A methionine in a loop of the target, a tautomerase enzyme from the Terrabacteria group, was the meeting point for framework, CDR2 and CDR3 residues of the nanobody described here. All structures and effects on binding were computed, and none was measured.

Target sequence: MPLIQVDLKRSVFKDKGKEISSAIHNSLVAGLGMDTTDLFQVFRPHDEGEIIFSPTYGNRDRHDLIIIRITMVNMFSLEQKKKTYKELTKRLVDIGIRRDDILVCVVENSTENWSLGEREV

Starting nanobody: EVQLLESGGGLVQPGGSLRLSCAASGFTFSKYMTSWVRQAPGKGPEWVSGINGNGDFTYYARSVKGRFTISRDNSKNTLYLQMNSLRAEDTAVYYCARHASSFPFLMLLGVYDYRGQGTLVTVSS

Folding the sequences together gives this model.
């Protein structure tokens, strides 16, 4: 179960939020074999000046940076992760997001660090 | 009646290899995600590896990545675990587990609807 956190400019969220959500979800399905009903995303729209970034670091040209943090269990192969990154870039570019505005960070942890609302009996 | 029967456990030296098998009966095997779960003495169950119904996606706990390979043969209703580069900490009873027909998030927490009786793997000099 990947938990997705997206930090982005408010105008980008208002304009493309639904398409971005679908692009991320479909990328995880294609790359990781995720169940299509396994959908956990938090969008955090920001006002001007609240996302501070280098426009050129790493020889990029960033205008409206979108930061996608994926927290997930360390159960996926490097190849599955690489395919997911390629799917993310392709699908986001297809909906008009600049390639250089996409920043993806995966944070992996163990199954013991997840709780879904503990059940009694 | 759903039945899962594990075999192939035994005593092996560190660095050695074993192949576990799980014979499934009483249900449409190819319809279900299946996993290997292990339980070391005095510890709770630990999910080891999983594979979806048609075998397109395999999943591994961090502790076994690169050493273990899960596979299935749907024509023989059999789940396999190839264990290489075995270590003392791999010593456990290994269970074959069936999950609900969809891929439930709870598989990561060791939740399953059926499991076998297990096969003992001991890694020791």
């Amino acid at each position: 179960m990947p938990l997705i956190q997206v930090d982005l400019k408010r105008s980008v969220f208002k304009d493309k939020g639904k398409e971005i959500s679908s692009a991320i979800h479909n990328s995880l399905v294609a790359g990781l074999g995720m169940d299509t009903t396994d959908l956990f995303q938090v969008f955090r729209p920001h006002d001007e000046g609240e996302i501070i970034f280098s426009p050129t670091y790493g020889n990029r040209d960033r205008h409206d940076l979108i930061i996608i943090r994926i927290t997930m269990v360390n159960m996926f192969s490097l190849e599955q992760k690489k395919k997911t990154y390629k799917e993310l870039t392709k699908r986001l570019v297809d909906i008009g997001i600049r390639r250089d505005d996409i920043l993806v960070c995966v944070v992996e942890n163990s199954t013991e660090n997840w709780s879904l609302g503990e059940r009694e009996v | 009646e759903v039945q899962l029967l594990e075999s192939g456990g035994g005593l092996v030296q560190p660095g050695g290899s074993l192949r576990l098998s799980c014979a499934a009966s009483g249900f449409t095997f190819s319809k279900y995600m299946t996993s290997w779960v292990r339980q070391a003495p005095g510890k709770g169950p630990e999910w080891v590896s999983g594979i979806n119904g048609n075998g397109d996606f395999t999943y591994y706990a961090r502790s076994v990545k690169g050493r273990f390979t899960i596979s299935r043969d749907n024509s023989k209703n059999t789940l396999y675990l190839q264990m290489n580069s075995l270590r003392a900490e791999d010593t456990a009873v290994y269970y074959c587990a069936r999950h609900a027909s969809s891929f439930p998030f709870l598989m990561l927490l060791g939740v399953y609807d059926y499991r076998g009786q297990g096969t003992l793997v001991t890694v020791s000099s």

Numbering runs sequentially along each chain, with no antibody scheme applied, which makes that methionine M75. Each step was built on the best design so far, called the reference, and compared with it.

## Step 1: F57L and L106I

Binder F57, in CDR2, lay against target L32 and G33, while L106, in CDR3, grazed target L116. Introducing F57L and L106I sharply decreased predicted affinity, and the starting design remained the reference. The variant could not be placed reliably, so contacts could not show which swap was responsible.

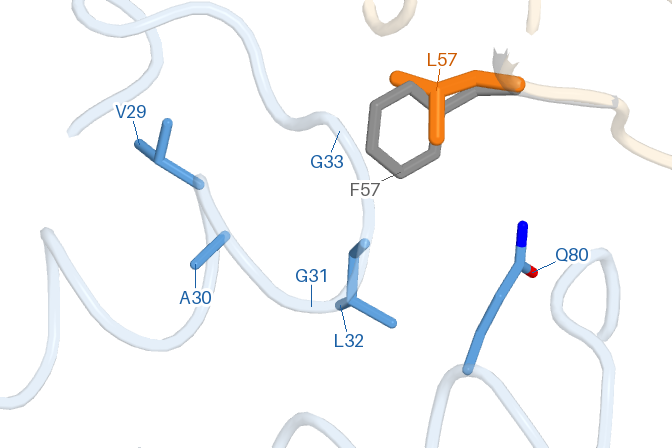
F57L laid onto the reference pose, with the old side chain gray, the new one orange and target residues, including L32 and G33, blue. The close-ups each come from a single predicted structure, whose polar contacts are dashed; the text counts only contacts that most of the models share.

## Step 2: F103S and L109R

In CDR3, F103 rested on target D35 and hydrogen-bonded to it through its own backbone, while L109 only brushed target T111, W114 and L116. With F103S and L109R, the binder was predicted to hold the target far more firmly, and this variant became the reference.

S103 hydrogen-bonded to target D38, and R109 to the backbone of target T111 and W114. Binder S102 settled against D35, while binder Y59 lost its bond to the G33 backbone. A small hydroxyl plausibly suited the acidic loop better than a phenyl ring, though this step could not separate the swaps.

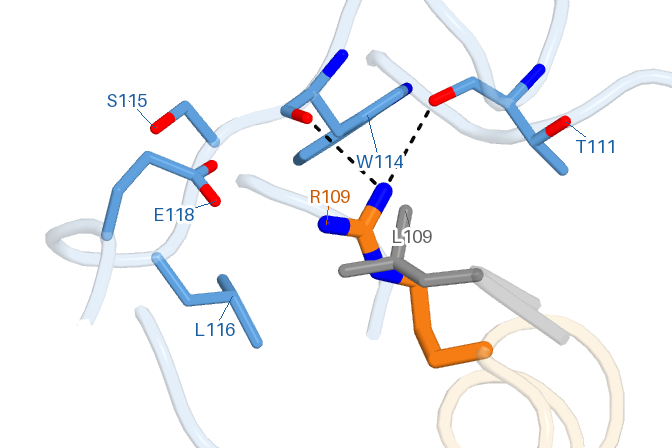
L109R beside target T111, W114 and L116.

## Step 3: F57L

Binder F57 now lay across target G31, L32 and G33, where a helix ends. Where F57L was made alone, modelled affinity fell steeply, and the swap was dropped. Leucine made only glancing contact with target G33 and Q80, suggesting that a flat ring covered this glycine-rich surface in a way a branched chain could not.

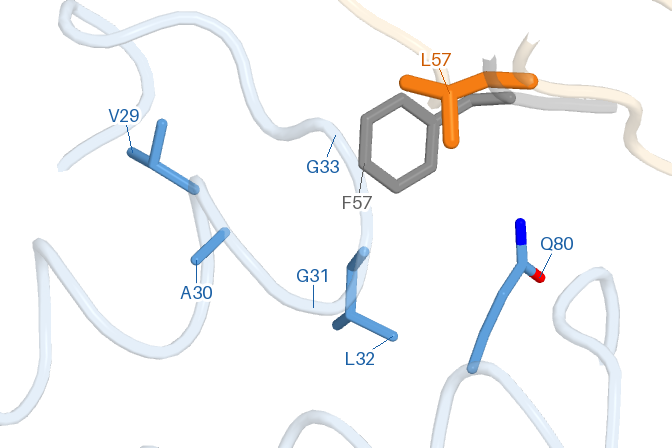
F57L near target G31, L32, G33 and Q80.

## Step 4: F57V

F57V put valine in place of the same ring over target G31 to G33. By the prediction, it probably impaired binding severely, so F57 stayed. No dependable binding arrangement emerged. Valine is hydrophobic too, but was presumably too short to span the patch.

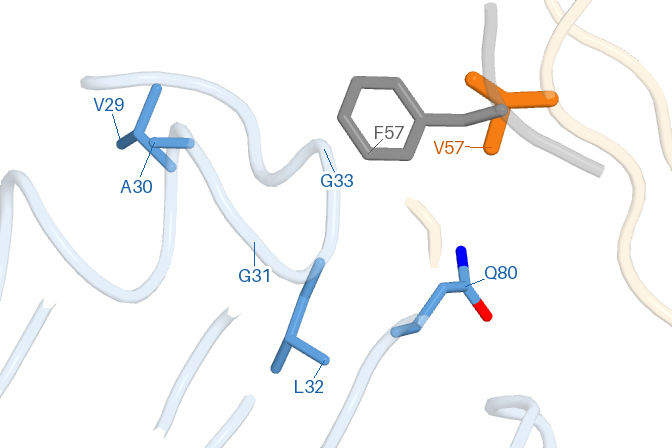
F57V near target G31, L32 and G33.

## Step 5: M33K and P104T

Binder M33, in CDR1, had no consistent target contact, and P104, in CDR3, touched target M34. Together, M33K and P104T were expected to lower affinity, and neither was kept.

K33 found no stable partner, and T104 contacted target M75 instead of M34. Binder Y59 regained its bond to G33 and R109 formed a salt bridge with target E118, but F57 lost touch with G31. Losing proline's rigidity or adding a charge in CDR1 may have outweighed the new polar contacts.

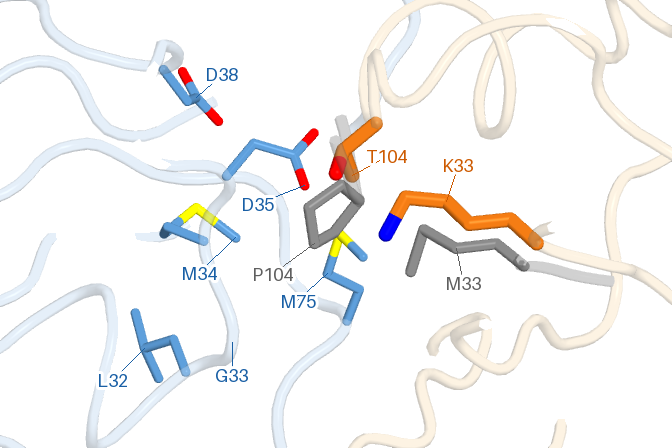
P104T and M33K, with target M34, D35 and M75.

## Step 6: L108A

L108A shortened a CDR3 side chain that sat against target V73, M75 and T111. Predicted affinity went up, and the variant became the reference. A108 retained only the M75 contact, while binder R109 gained packing against T111. Trimming the leucine may have let the loop seat more comfortably.

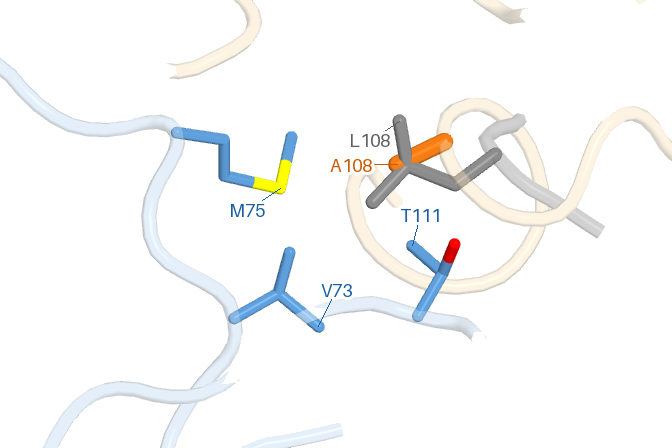
L108A among target V73, M75 and T111.

## Step 7: S102K

Binder S102, in CDR3, leaned on target D35. Introducing S102K left computed affinity essentially unchanged, and the reference stood. Lysine also touched D35 but formed no salt bridge, and framework R62 lost contact with target N74. A positive charge near the acid was apparently not enough to help.

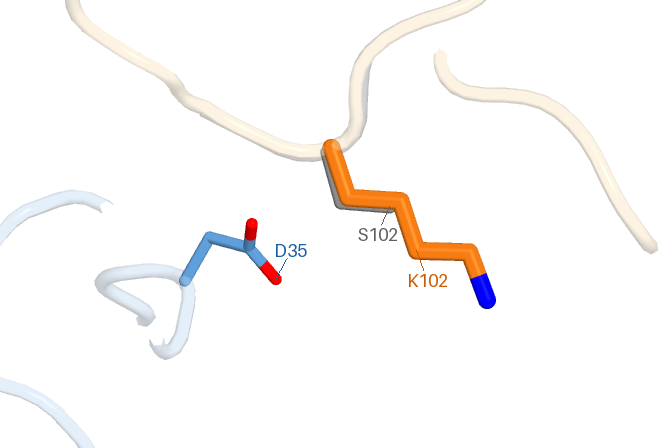
S102K beside target D35.

## Step 8: T58L and R109L

The backbone of T58, in CDR2, hydrogen-bonded to target Q80. Binder R109 touched T111 and bonded to the backbone of T111 and W114. With T58L and R109L, the modelled binder held the target about as firmly, and neither swap was adopted.

L58 kept the Q80 bond, which needs no particular side chain. L109 nestled against target T111 and L116, and binder P104 reached G33, so packing may have compensated for the lost hydrogen bonds.

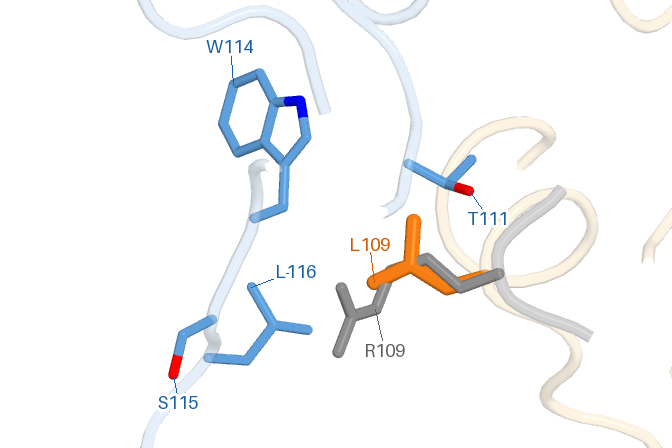
R109L beside target T111, W114 and L116.

## Step 9: Y59D and R109Y

Y59, in CDR2, hydrogen-bonded to the backbone of target L32 and lay against M75 and F76, while R109 engaged target T111 and W114. Where Y59D and R109Y were made, predicted affinity plunged, and both were discarded.

The complex was too uncertain for contacts to be read. Aspartate would be a poor substitute for a ring beside two hydrophobic residues, but tyrosine at 109 could also have contributed.

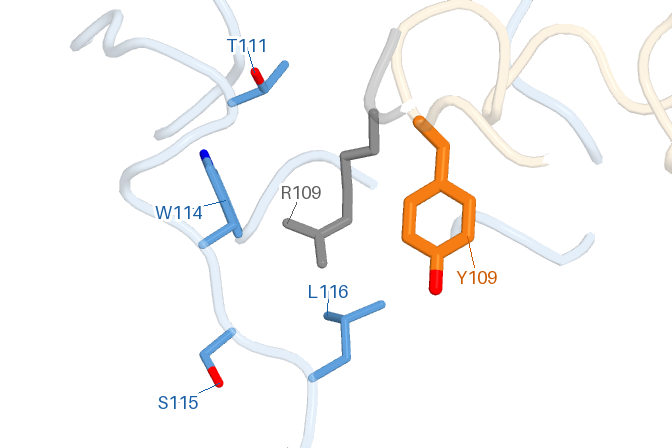
R109Y laid onto the reference pose near target T111, W114 and L116.

## Step 10: S102G and F105Y

Binder S102 touched target D35, and F105, also in CDR3, sat among target M1, V73, W114 and L116. S102G with F105Y probably impaired binding, according to the prediction, so the reference was retained.

G102 only skimmed target G33 and D35, while Y105 kept the same neighbours as phenylalanine. A hydroxyl in hydrophobic surroundings, a looser loop with glycine, or both could explain the decline.

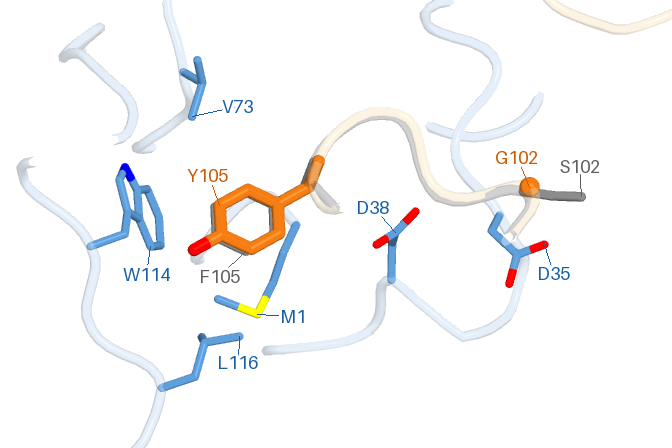
F105Y and S102G, with target M1, D35, V73, W114 and L116.

## Step 11: V111E and Y112F

Binder V111 and Y112, late in CDR3, made no lasting contact with the target. V111E and Y112F were expected to leave affinity roughly intact, and were not carried forward. Neither new residue engaged the target, which likely explains the tolerance, although binder R109 lost its bond to the backbone of target T111.

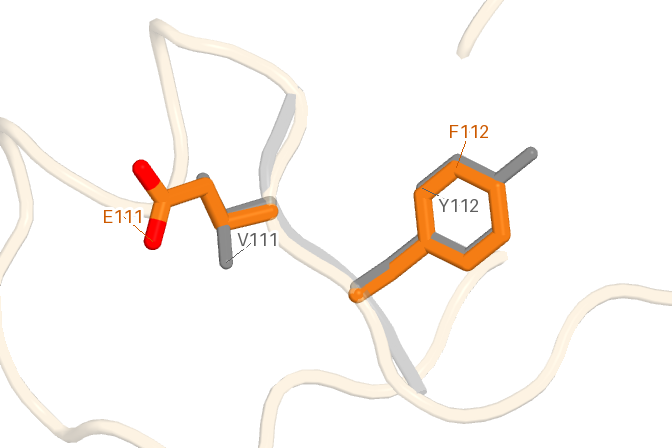
V111E and Y112F, with no target residue close enough to draw.

## Step 12: F57S and F105W

Binder F57 covered target L32 and G33, and F105 contacted target M1, V73, W114 and L116. For F57S with F105W, predicted affinity came out far lower, and the pair was rejected.

S57 had no steady hold on the target, W105 kept its predecessor's partners, and binder R109 lost its packing on T111. Removing the ring at 57 fitted the earlier losses there, leaving tryptophan's own effect unknown.

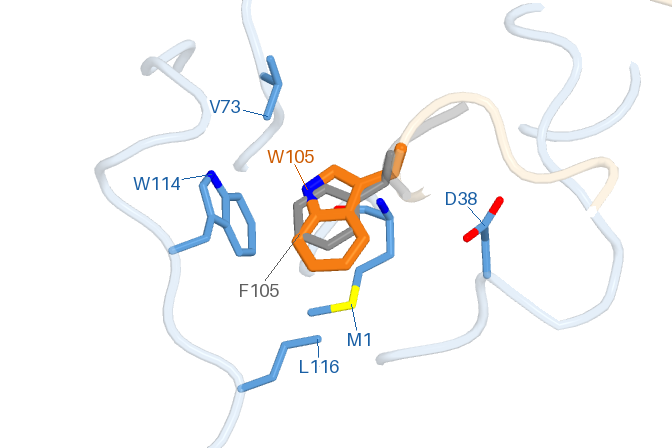
F105W among target M1, V73, W114 and L116.

## Step 13: R109L

R109L, this time alone, removed the arginine that bonded to the backbone of target T111 and W114. Introducing it left predicted affinity about the same, so R109 stayed.

Leucine again met target T111 and L116, and binder P104 again reached G33. The arginine therefore seemed dispensable, hinting that F103S drove the gain in step 2, although the binder had since acquired L108A.

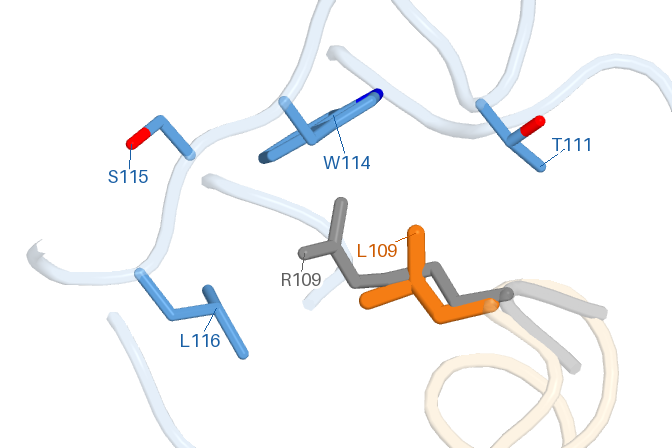
R109L near target T111, W114, S115 and L116.

## Step 14: N54K

Binder N54, in CDR2, had no regular partner on the target. With N54K, the binder was predicted to hold on about as firmly, and the reference did not change. Lysine found no partner either, consistent with a position outside the interface.

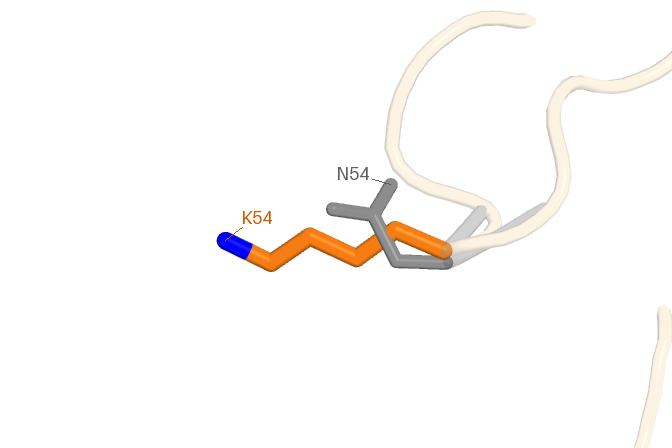
N54K, with no target residue near enough to show.

## Step 15: S103M and F105V

Binder S103 hydrogen-bonded to target D38, and F105 occupied the cluster of target M1, V73, W114 and L116. Where S103M and F105V were made, computed affinity dropped sharply, and neither was kept.

M103 touched D38 without the hydrogen bond, and V105 reached only M1. Either loss could have mattered, and a new bond from binder S102 to D35 evidently did not compensate.

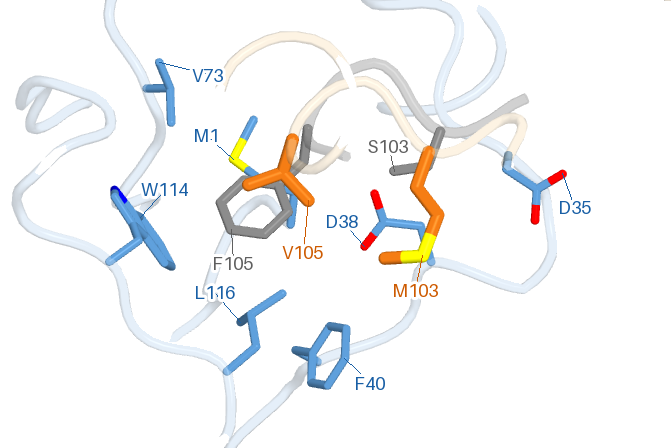
F105V and S103M, with target M1, D38, V73, W114 and L116.

## The final design and what the target favored

The best design carried F103S, L108A and L109R. It was predicted to bind far better than the start, with a confidently modelled interface.

Final sequence: EVQLLESGGGLVQPGGSLRLSCAASGFTFSKYMTSWVRQAPGKGPEWVSGINGNGDFTYYARSVKGRFTISRDNSKNTLYLQMNSLRAEDTAVYYCARHASSSPFLMARGVYDYRGQGTLVTVSS

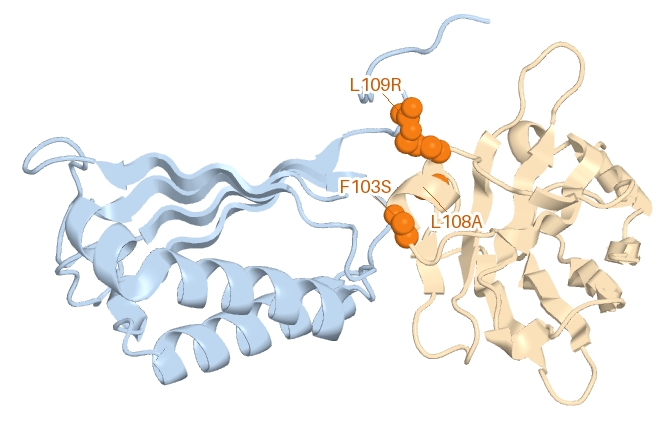
The final complex, with the target pale blue, the binder pale orange and side chains that differ from the start as orange spheres.

The predictions most clearly favored phenylalanine at binder position 57, over target L32 and G33. They also favored keeping Y59 against M75 and F76, and F105 among M1, V73, W114 and L116, though neither was swapped alone. Framework W47, Y60, R62 and K65 contacted target N74 to F76 and were never varied.

Elsewhere in CDR3, the predictions preferred a small side chain at 108 and, on the evidence of paired swaps, serine at 103 facing D38. Position 109 accepted arginine or leucine, 102 accepted lysine, and binder positions 54, 58, 111 and 112 tolerated the swaps tried. The predictions argued against smaller, nonaromatic residues at 57 and, less certainly, against an acid at 59, loss of the proline at 104, and a smaller or more polar residue at 105.